# Designing a minibinder against interleukin 34

The target was interleukin 34, a cytokine, from Elasmobranchii (sharks and rays); the sequence may represent one domain of it.

Target sequence: MLRHSNRVIYFSLLGVLAVVYSQCVHLLELNSELQYGLRVRYLKDYFPVNYAVKVHYEDIYRTINVTRMQKRSFTEKDLKLLWVYINSQVLETVLEVLPQRHPSRAYVEGISTLFTYLRMDMEEMVDDIEDERVEEILYRISDMDEQSKNKSIRPKALFDNCYRVMKQLFHCNWRT

Starting binder, 80 residues: NIEELKRILKPIEFLLSIFKAAIKGLEEFIAELKADGDGKEDLKAAEKYLKFYQNQEARSESHKAKVEARIKAAEEEENN

In silico complex, binder last:
Amino acid sequence: MLRHSNRVIYFSLLGVLAVVYSQCVHLLELNSELQYGLRVRYLKDYFPVNYAVKVHYEDIYRTINVTRMQKRSFTEKDLKLLWVYINSQVLETVLEVLPQRHPSRAYVEGISTLFTYLRMDMEEMVDDIEDERVEEILYRISDMDEQSKNKSIRPKALFDNCYRVMKQLFHCNWRT
Amino acid sequence: NIEELKRILKPIEFLLSIFKAAIKGLEEFIAELKADGDGKEDLKAAEKYLKFYQNQEARSESHKAKVEARIKAAEEEENN
């Protein structure tokens, strides 16, 4: 007879592989939605000239921020958790300025849905410590004695940051 | 881009088939553990993984439904 613990191990390993596969399924779809032409169309062309949204300072999460945090001993998990959290906040902020009939509304809602799936995938991979760990990360970042201020930024620039950091942090097969 | 949306469905359907098979296998395994009365730690772990797979199956069903709705909307747009 097969040992019961071998069957538990089987279901555990299958679960890990399925979540890794699912993460890249969602990231590949997100990559398609974040192509340059779509970002220009939905996040620049359908907004007034020089339109800017107000975001919190920490919501500006760029590749240079990732590099600086790596030097401060933040883990790859920490950087990915922060990326999911920040872009979820950014998407909520952008949706707040889009009326239901705005031509970009469905585009941003679709991306927001993908972040919901990514958040769920992330929670299964890193155990359920997301909110506490994210708060610790944010506390360590604010320890740089920066004033917590709103910043004005164009919607496209937020999604440019989302795209570029995604490509830096995750290793899916982007080319197909 | 109806064709691209249809390509996205295939990985989702693959995940669903995996999750549904895992749920069925775990339900049978849990029944065996309860009948044996042995391996209470294995039973607890199996029930934890059953919940995990049920949550994953529900997420994938929701994702599939949204993609199917996008395909339907795109098909209706082409007919106009």

The site was largely helical. It ran from target H4 through a mostly nonpolar stretch to E29 and E33, and included a second segment from T113 to E124. The binder met it with two helices. All structures and changes in binding were computed, and none was checked by experiment. Each variant was made from the parent, meaning the best design so far, and compared with it.

1. L26→W and L33→I altered binder helix 1, where L26 had packed against target F11 and L33 against target H4. With both in place, the binder was predicted to perform far below the parent. No reliable bound arrangement emerged. Tryptophan may have been too bulky beside F11, but the edits' effects could not be separated.

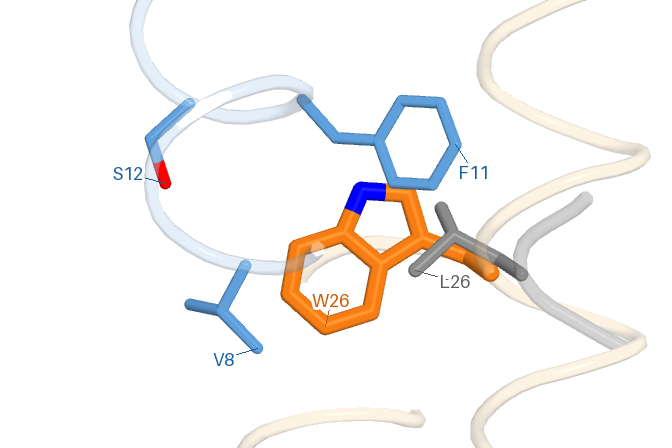
L26→W near target V8, F11 and S12, with the old side chain gray, the new one orange and target residues blue. The close-ups each come from a single predicted structure, whose polar contacts are dashed; only those that persist from model to model count as bonds in the text.

2. Y49→N and Y53→K replaced tyrosines on helix 2. Y49 had packed against and hydrogen-bonded to target S12; Y53 had lain against target F11, L14 and G15, hydrogen-bonding to the backbone of F11 and G15. Predicted affinity worsened sharply, and the binder could not be placed with confidence. Tyrosine combines a broad ring with a hydroxyl, a pairing that the replacements probably could not reproduce on this surface.

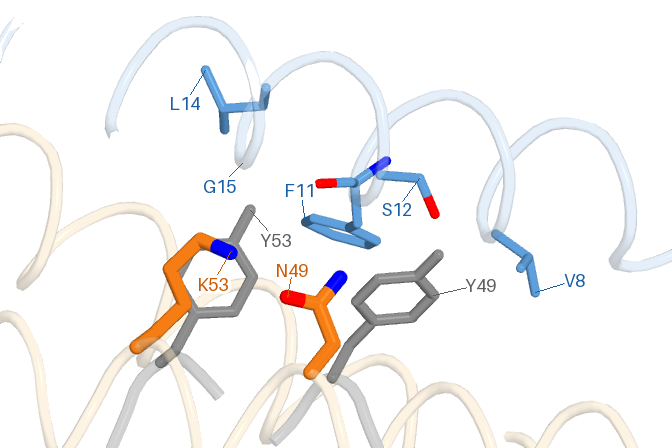
Y53→K and Y49→N near target V8, F11, S12, L14 and G15.

3. L26→K changed only the leucine that had rested on target F11. Under this edit, computed affinity fell steeply. Again the model gave no dependable complex, plausibly because burying a charge against a phenyl ring is costly.

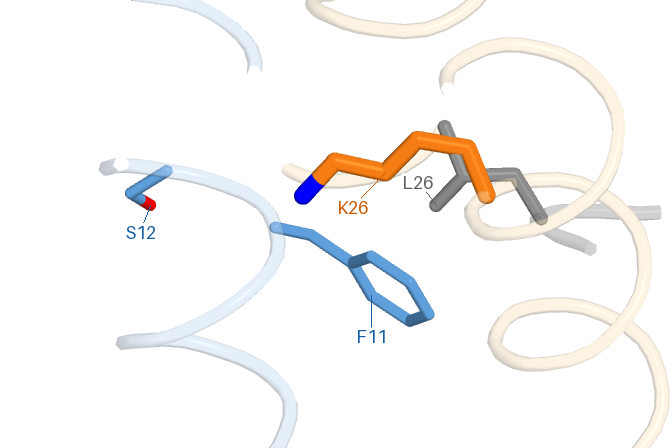
L26→K near target F11 and S12.

4. L15→W replaced a helix 1 residue lying against target Y21 and S22, and R70→K a helix 2 residue forming salt bridges with target E29 and E33. The prediction made this variant look like a large step backward. K70 kept both bridges, whereas W15 lay against target L17, A18 and Y21, and binder F14 lost contact with Y21. Crowding by tryptophan was the likelier cause, although neither edit was tested alone.

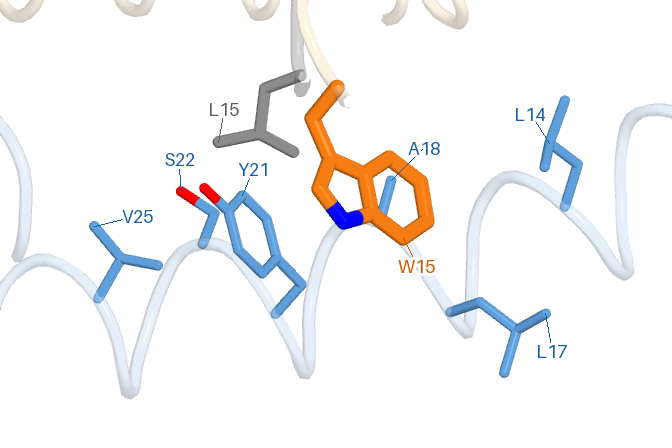
L15→W near target L14, L17, A18, Y21, S22 and V25.

5. E4→V and A22→M both lay on helix 1, where E4 had grazed target S32 and A22 had packed against target F11. With these edits, the binder was expected to underperform the parent. V4 remained peripheral. M22 reached target F11 and L14, but binder I18 lost L14 and Y53 lost both. The longer side chain may have displaced its neighbors, though a contribution from V4 could not be excluded.

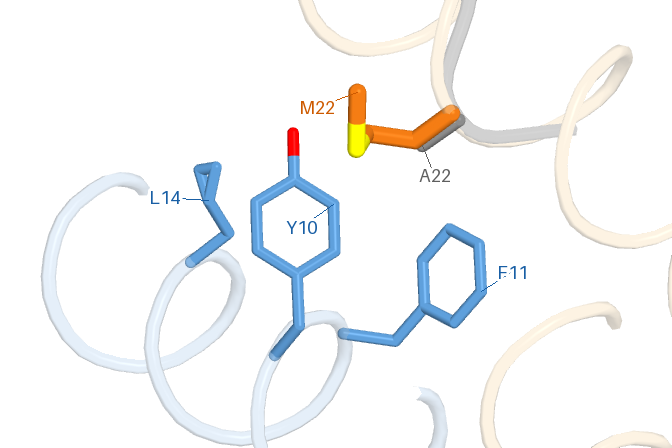
A22→M near target Y10, F11 and L14.

6. L26→A shortened the side chain facing target F11. Modelled affinity worsened greatly. A26 still touched F11, and binder Y49 and L15 gained contacts with target F11 and V25, respectively, but binder A22 lost F11 and I18 lost target L14. Together with the earlier substitutions, this suggested that position 26 needed a nonpolar side chain of about leucine's size.

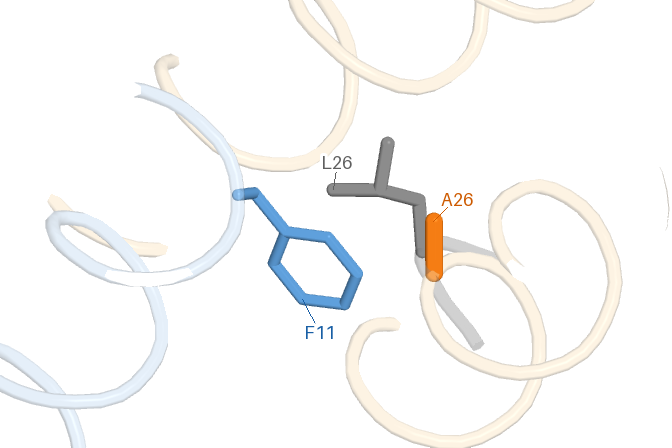
L26→A beside target F11.

7. F52→H changed a helix 2 ring that had covered target G15, V19 and E124. Under this edit, predicted affinity went down. H52 touched and hydrogen-bonded to E124 but left G15 and V19, while binder A22 lost target F11. An exposed hydrogen bond apparently did not repay the lost nonpolar packing.

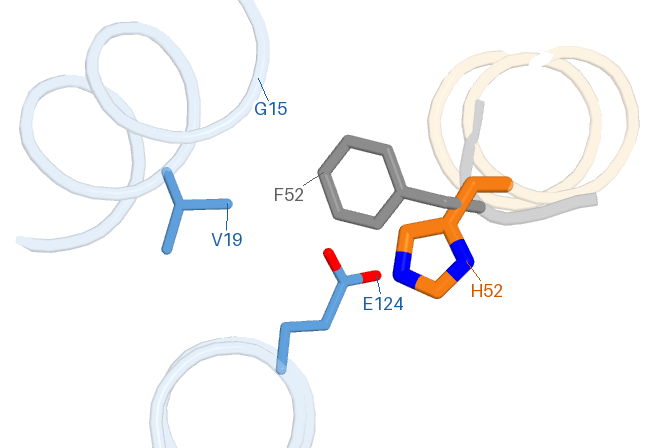
F52→H near target G15, V19 and E124.

8. F14→Y added a hydroxyl to the helix 1 ring packed against target Y21. By prediction, the variant looked no different in affinity, and the parent was retained. Y14 kept the contact, and its hydroxyl found no evident partner.

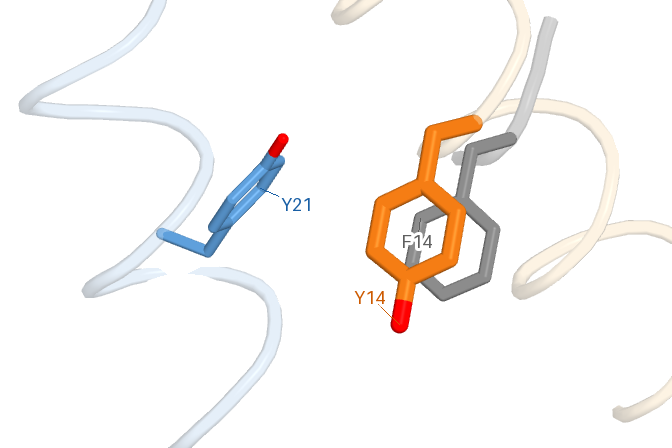
F14→Y beside target Y21.

9. F14→W and F19→I replaced helix 1 rings that had touched target Y21 and A18, respectively. With both in place, the binder was predicted to match the parent, which was kept. W14 still met Y21, but I19 made no persistent target contact. Binder H63 gained target H26, while binder P11 and A22 lost target V25 and F11. Position 14 seemed to accept various aromatic rings, and the A18 contact appeared dispensable in this combination.

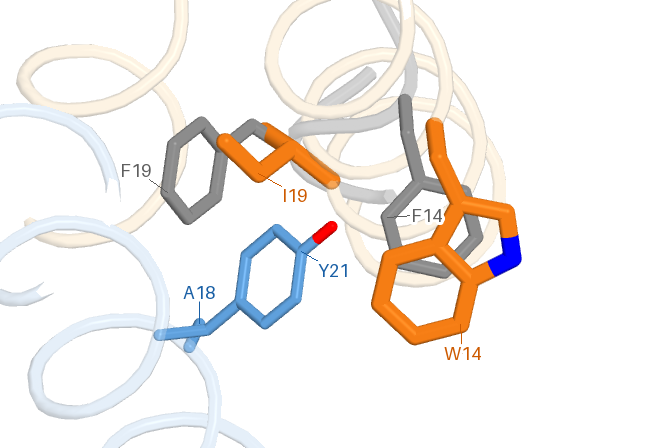
F14→W and F19→I near target A18 and Y21.

10. F29→L removed the helix 1 ring lying over target H4, R7 and V8. Computed affinity was maintained, and the edit was not adopted. L29 preserved these contacts and added target F11, while binder D42 traded target H4 for S5 and Y49 reached target V8. Nonpolar bulk seemed sufficient here without an aromatic ring.

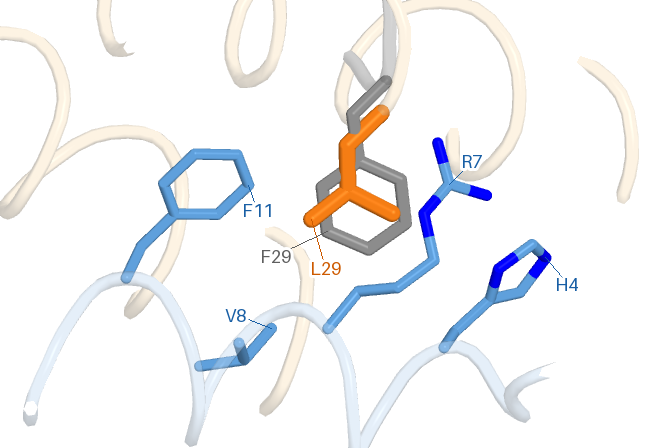
F29→L near target H4, R7, V8 and F11.

11. N55→R and R59→Q lay a turn apart on helix 2. N55 had made no lasting target contact, and R59 had packed against target M120. Under these edits, predicted affinity went up, and the variant became the parent. R55 touched M120 and formed a salt bridge with target E124; Q59 lay against target Y117 and M120. Moving the positive charge to where it could pair with E124 may have helped, but either edit could have contributed.

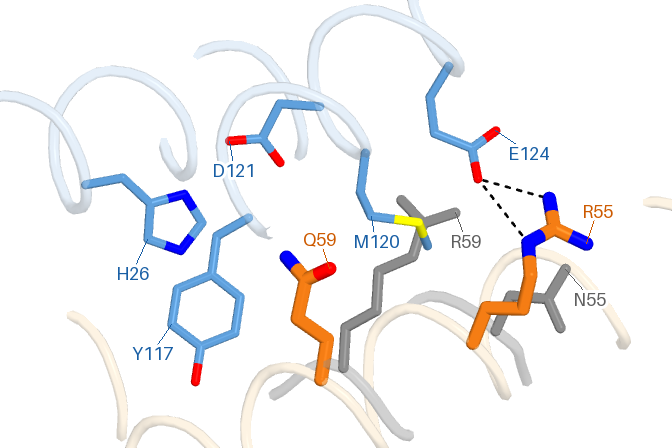
R59→Q and N55→R near target H26, Y117, M120, D121 and E124.

12. Q56→M replaced a helix 2 residue that had only brushed target D121 and E124. In the model, this variant looked like an improvement, and it became the parent, carrying R55 and Q59 with it. M56 packed against target V19. Binder Q59 gained a hydrogen bond to target S22, S62 a backbone hydrogen bond with target Y117, and H63 a contact with target H26. The flexible, nonpolar methionine probably covered V19 and helped seat the helix.

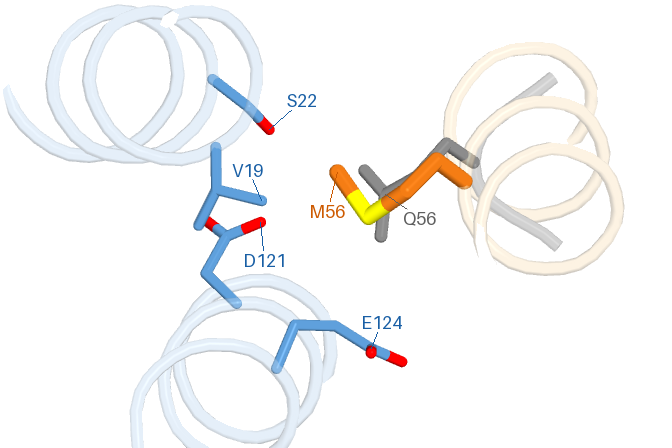
Q56→M near target V19, S22, D121 and E124.

13. K66→E reversed the charge of a helix 2 residue touching target T113. With this edit, the binder was expected to equal the parent, which stayed in place. E66 kept T113 and hydrogen-bonded to target Y117, but the bonds just gained by binder Q59 and S62 disappeared. These changes may have offset one another, and neither charge appeared preferred.

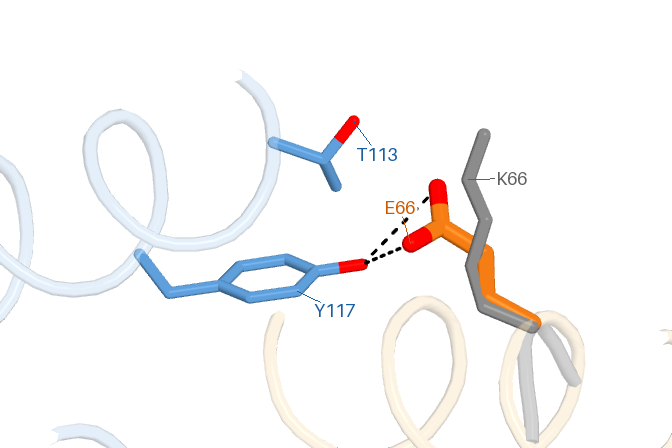
K66→E near target T113 and Y117.

14. F29→S and R55→T altered the ring over target H4, R7 and V8 and the arginine paired with target E124. Predicted affinity worsened. S29 made only a hydrogen bond to R7, and T55 scarcely reached target M120 and E124. Among other shifts, binder M56 lost target V19. Reduced packing, the missing salt bridge or both could have been responsible.

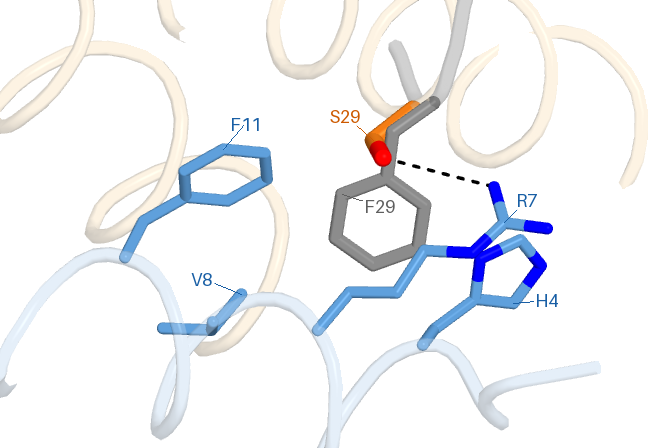
F29→S near target H4, R7, V8 and F11.

15. I8→K changed a helix 1 residue against target E29, and D42→N a helix 2 residue against target H4 and V8. Under these edits, modelled affinity held steady, and the parent was retained. Both positions kept their contacts. K8 added a hydrogen bond to target S32 and a salt bridge with target E33, while binder Q59 lost its bond to target S22. The new interactions may have gained little over contact with water.

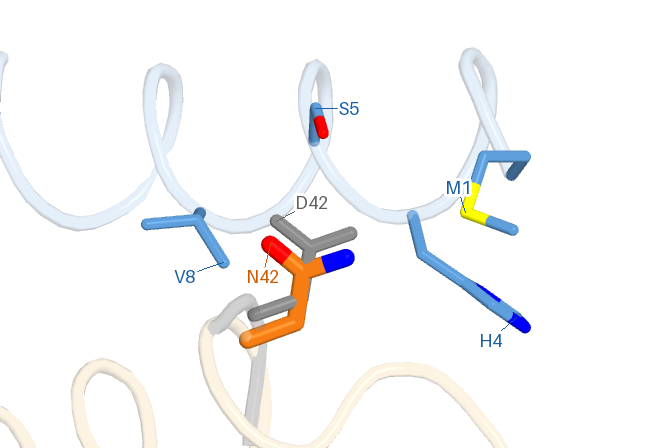
D42→N near target M1, H4, S5 and V8.

16. F29→W and D36→E enlarged helix 1 residues, the first covering target H4, R7 and V8 and the second just skimming H4 in this parent. The variant looked even with the parent in predicted affinity and was not adopted. W29 kept those contacts and added target F11, and both new residues hydrogen-bonded to H4. Binder Y49 gained F11, while D42 lost V8. Position 29 again seemed tolerant of different large hydrophobic side chains.

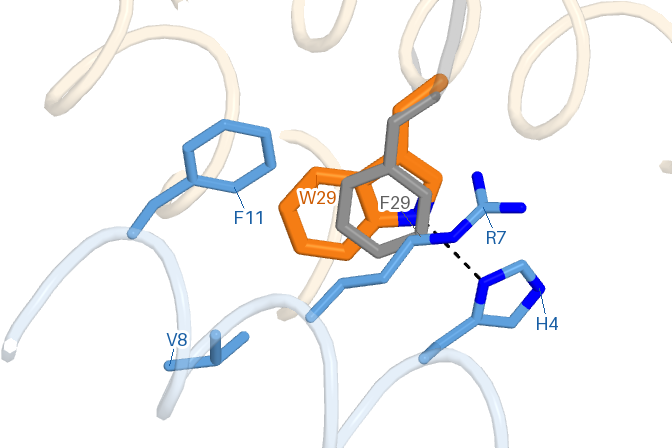
F29→W near target H4, R7, V8 and F11.

The best design overall was variant 12, which carried N55→R, Q56→M and R59→Q. It was predicted to bind better than the starting design, with a confidently modelled interface.

Final sequence: NIEELKRILKPIEFLLSIFKAAIKGLEEFIAELKADGDGKEDLKAAEKYLKFYQRMEAQSESHKAKVEARIKAAEEEENN

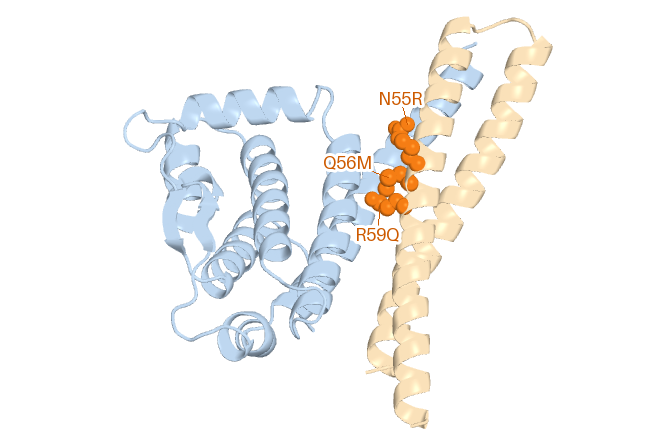
The final complex, with the target pale blue, the binder pale orange and side chains that differ from the start shown as orange spheres.

The predictions favored close nonpolar packing around target F11, L14 and G15. Leucine at binder position 26 had the clearest support, since both lysine and alanine there greatly weakened predicted binding. Evidence from paired edits also favored keeping binder Y49 and Y53, whose rings packed while their hydroxyls could hydrogen-bond, and avoiding extra bulk at positions 15 and 22.

Around target V19, the predictions favored binder F52 and M56, with R55 and Q59 together serving the neighboring surface of target Y117, M120 and E124. Binder position 14 accepted each aromatic ring tried, position 29 accepted leucine, phenylalanine or tryptophan, and position 66 accepted either charge. The main things to avoid were crowding or hollowing out the packing near target F11 and exchanging nonpolar contacts for polar ones. Extra hydrogen bonds and salt bridges at the ends of the site brought no predicted gain.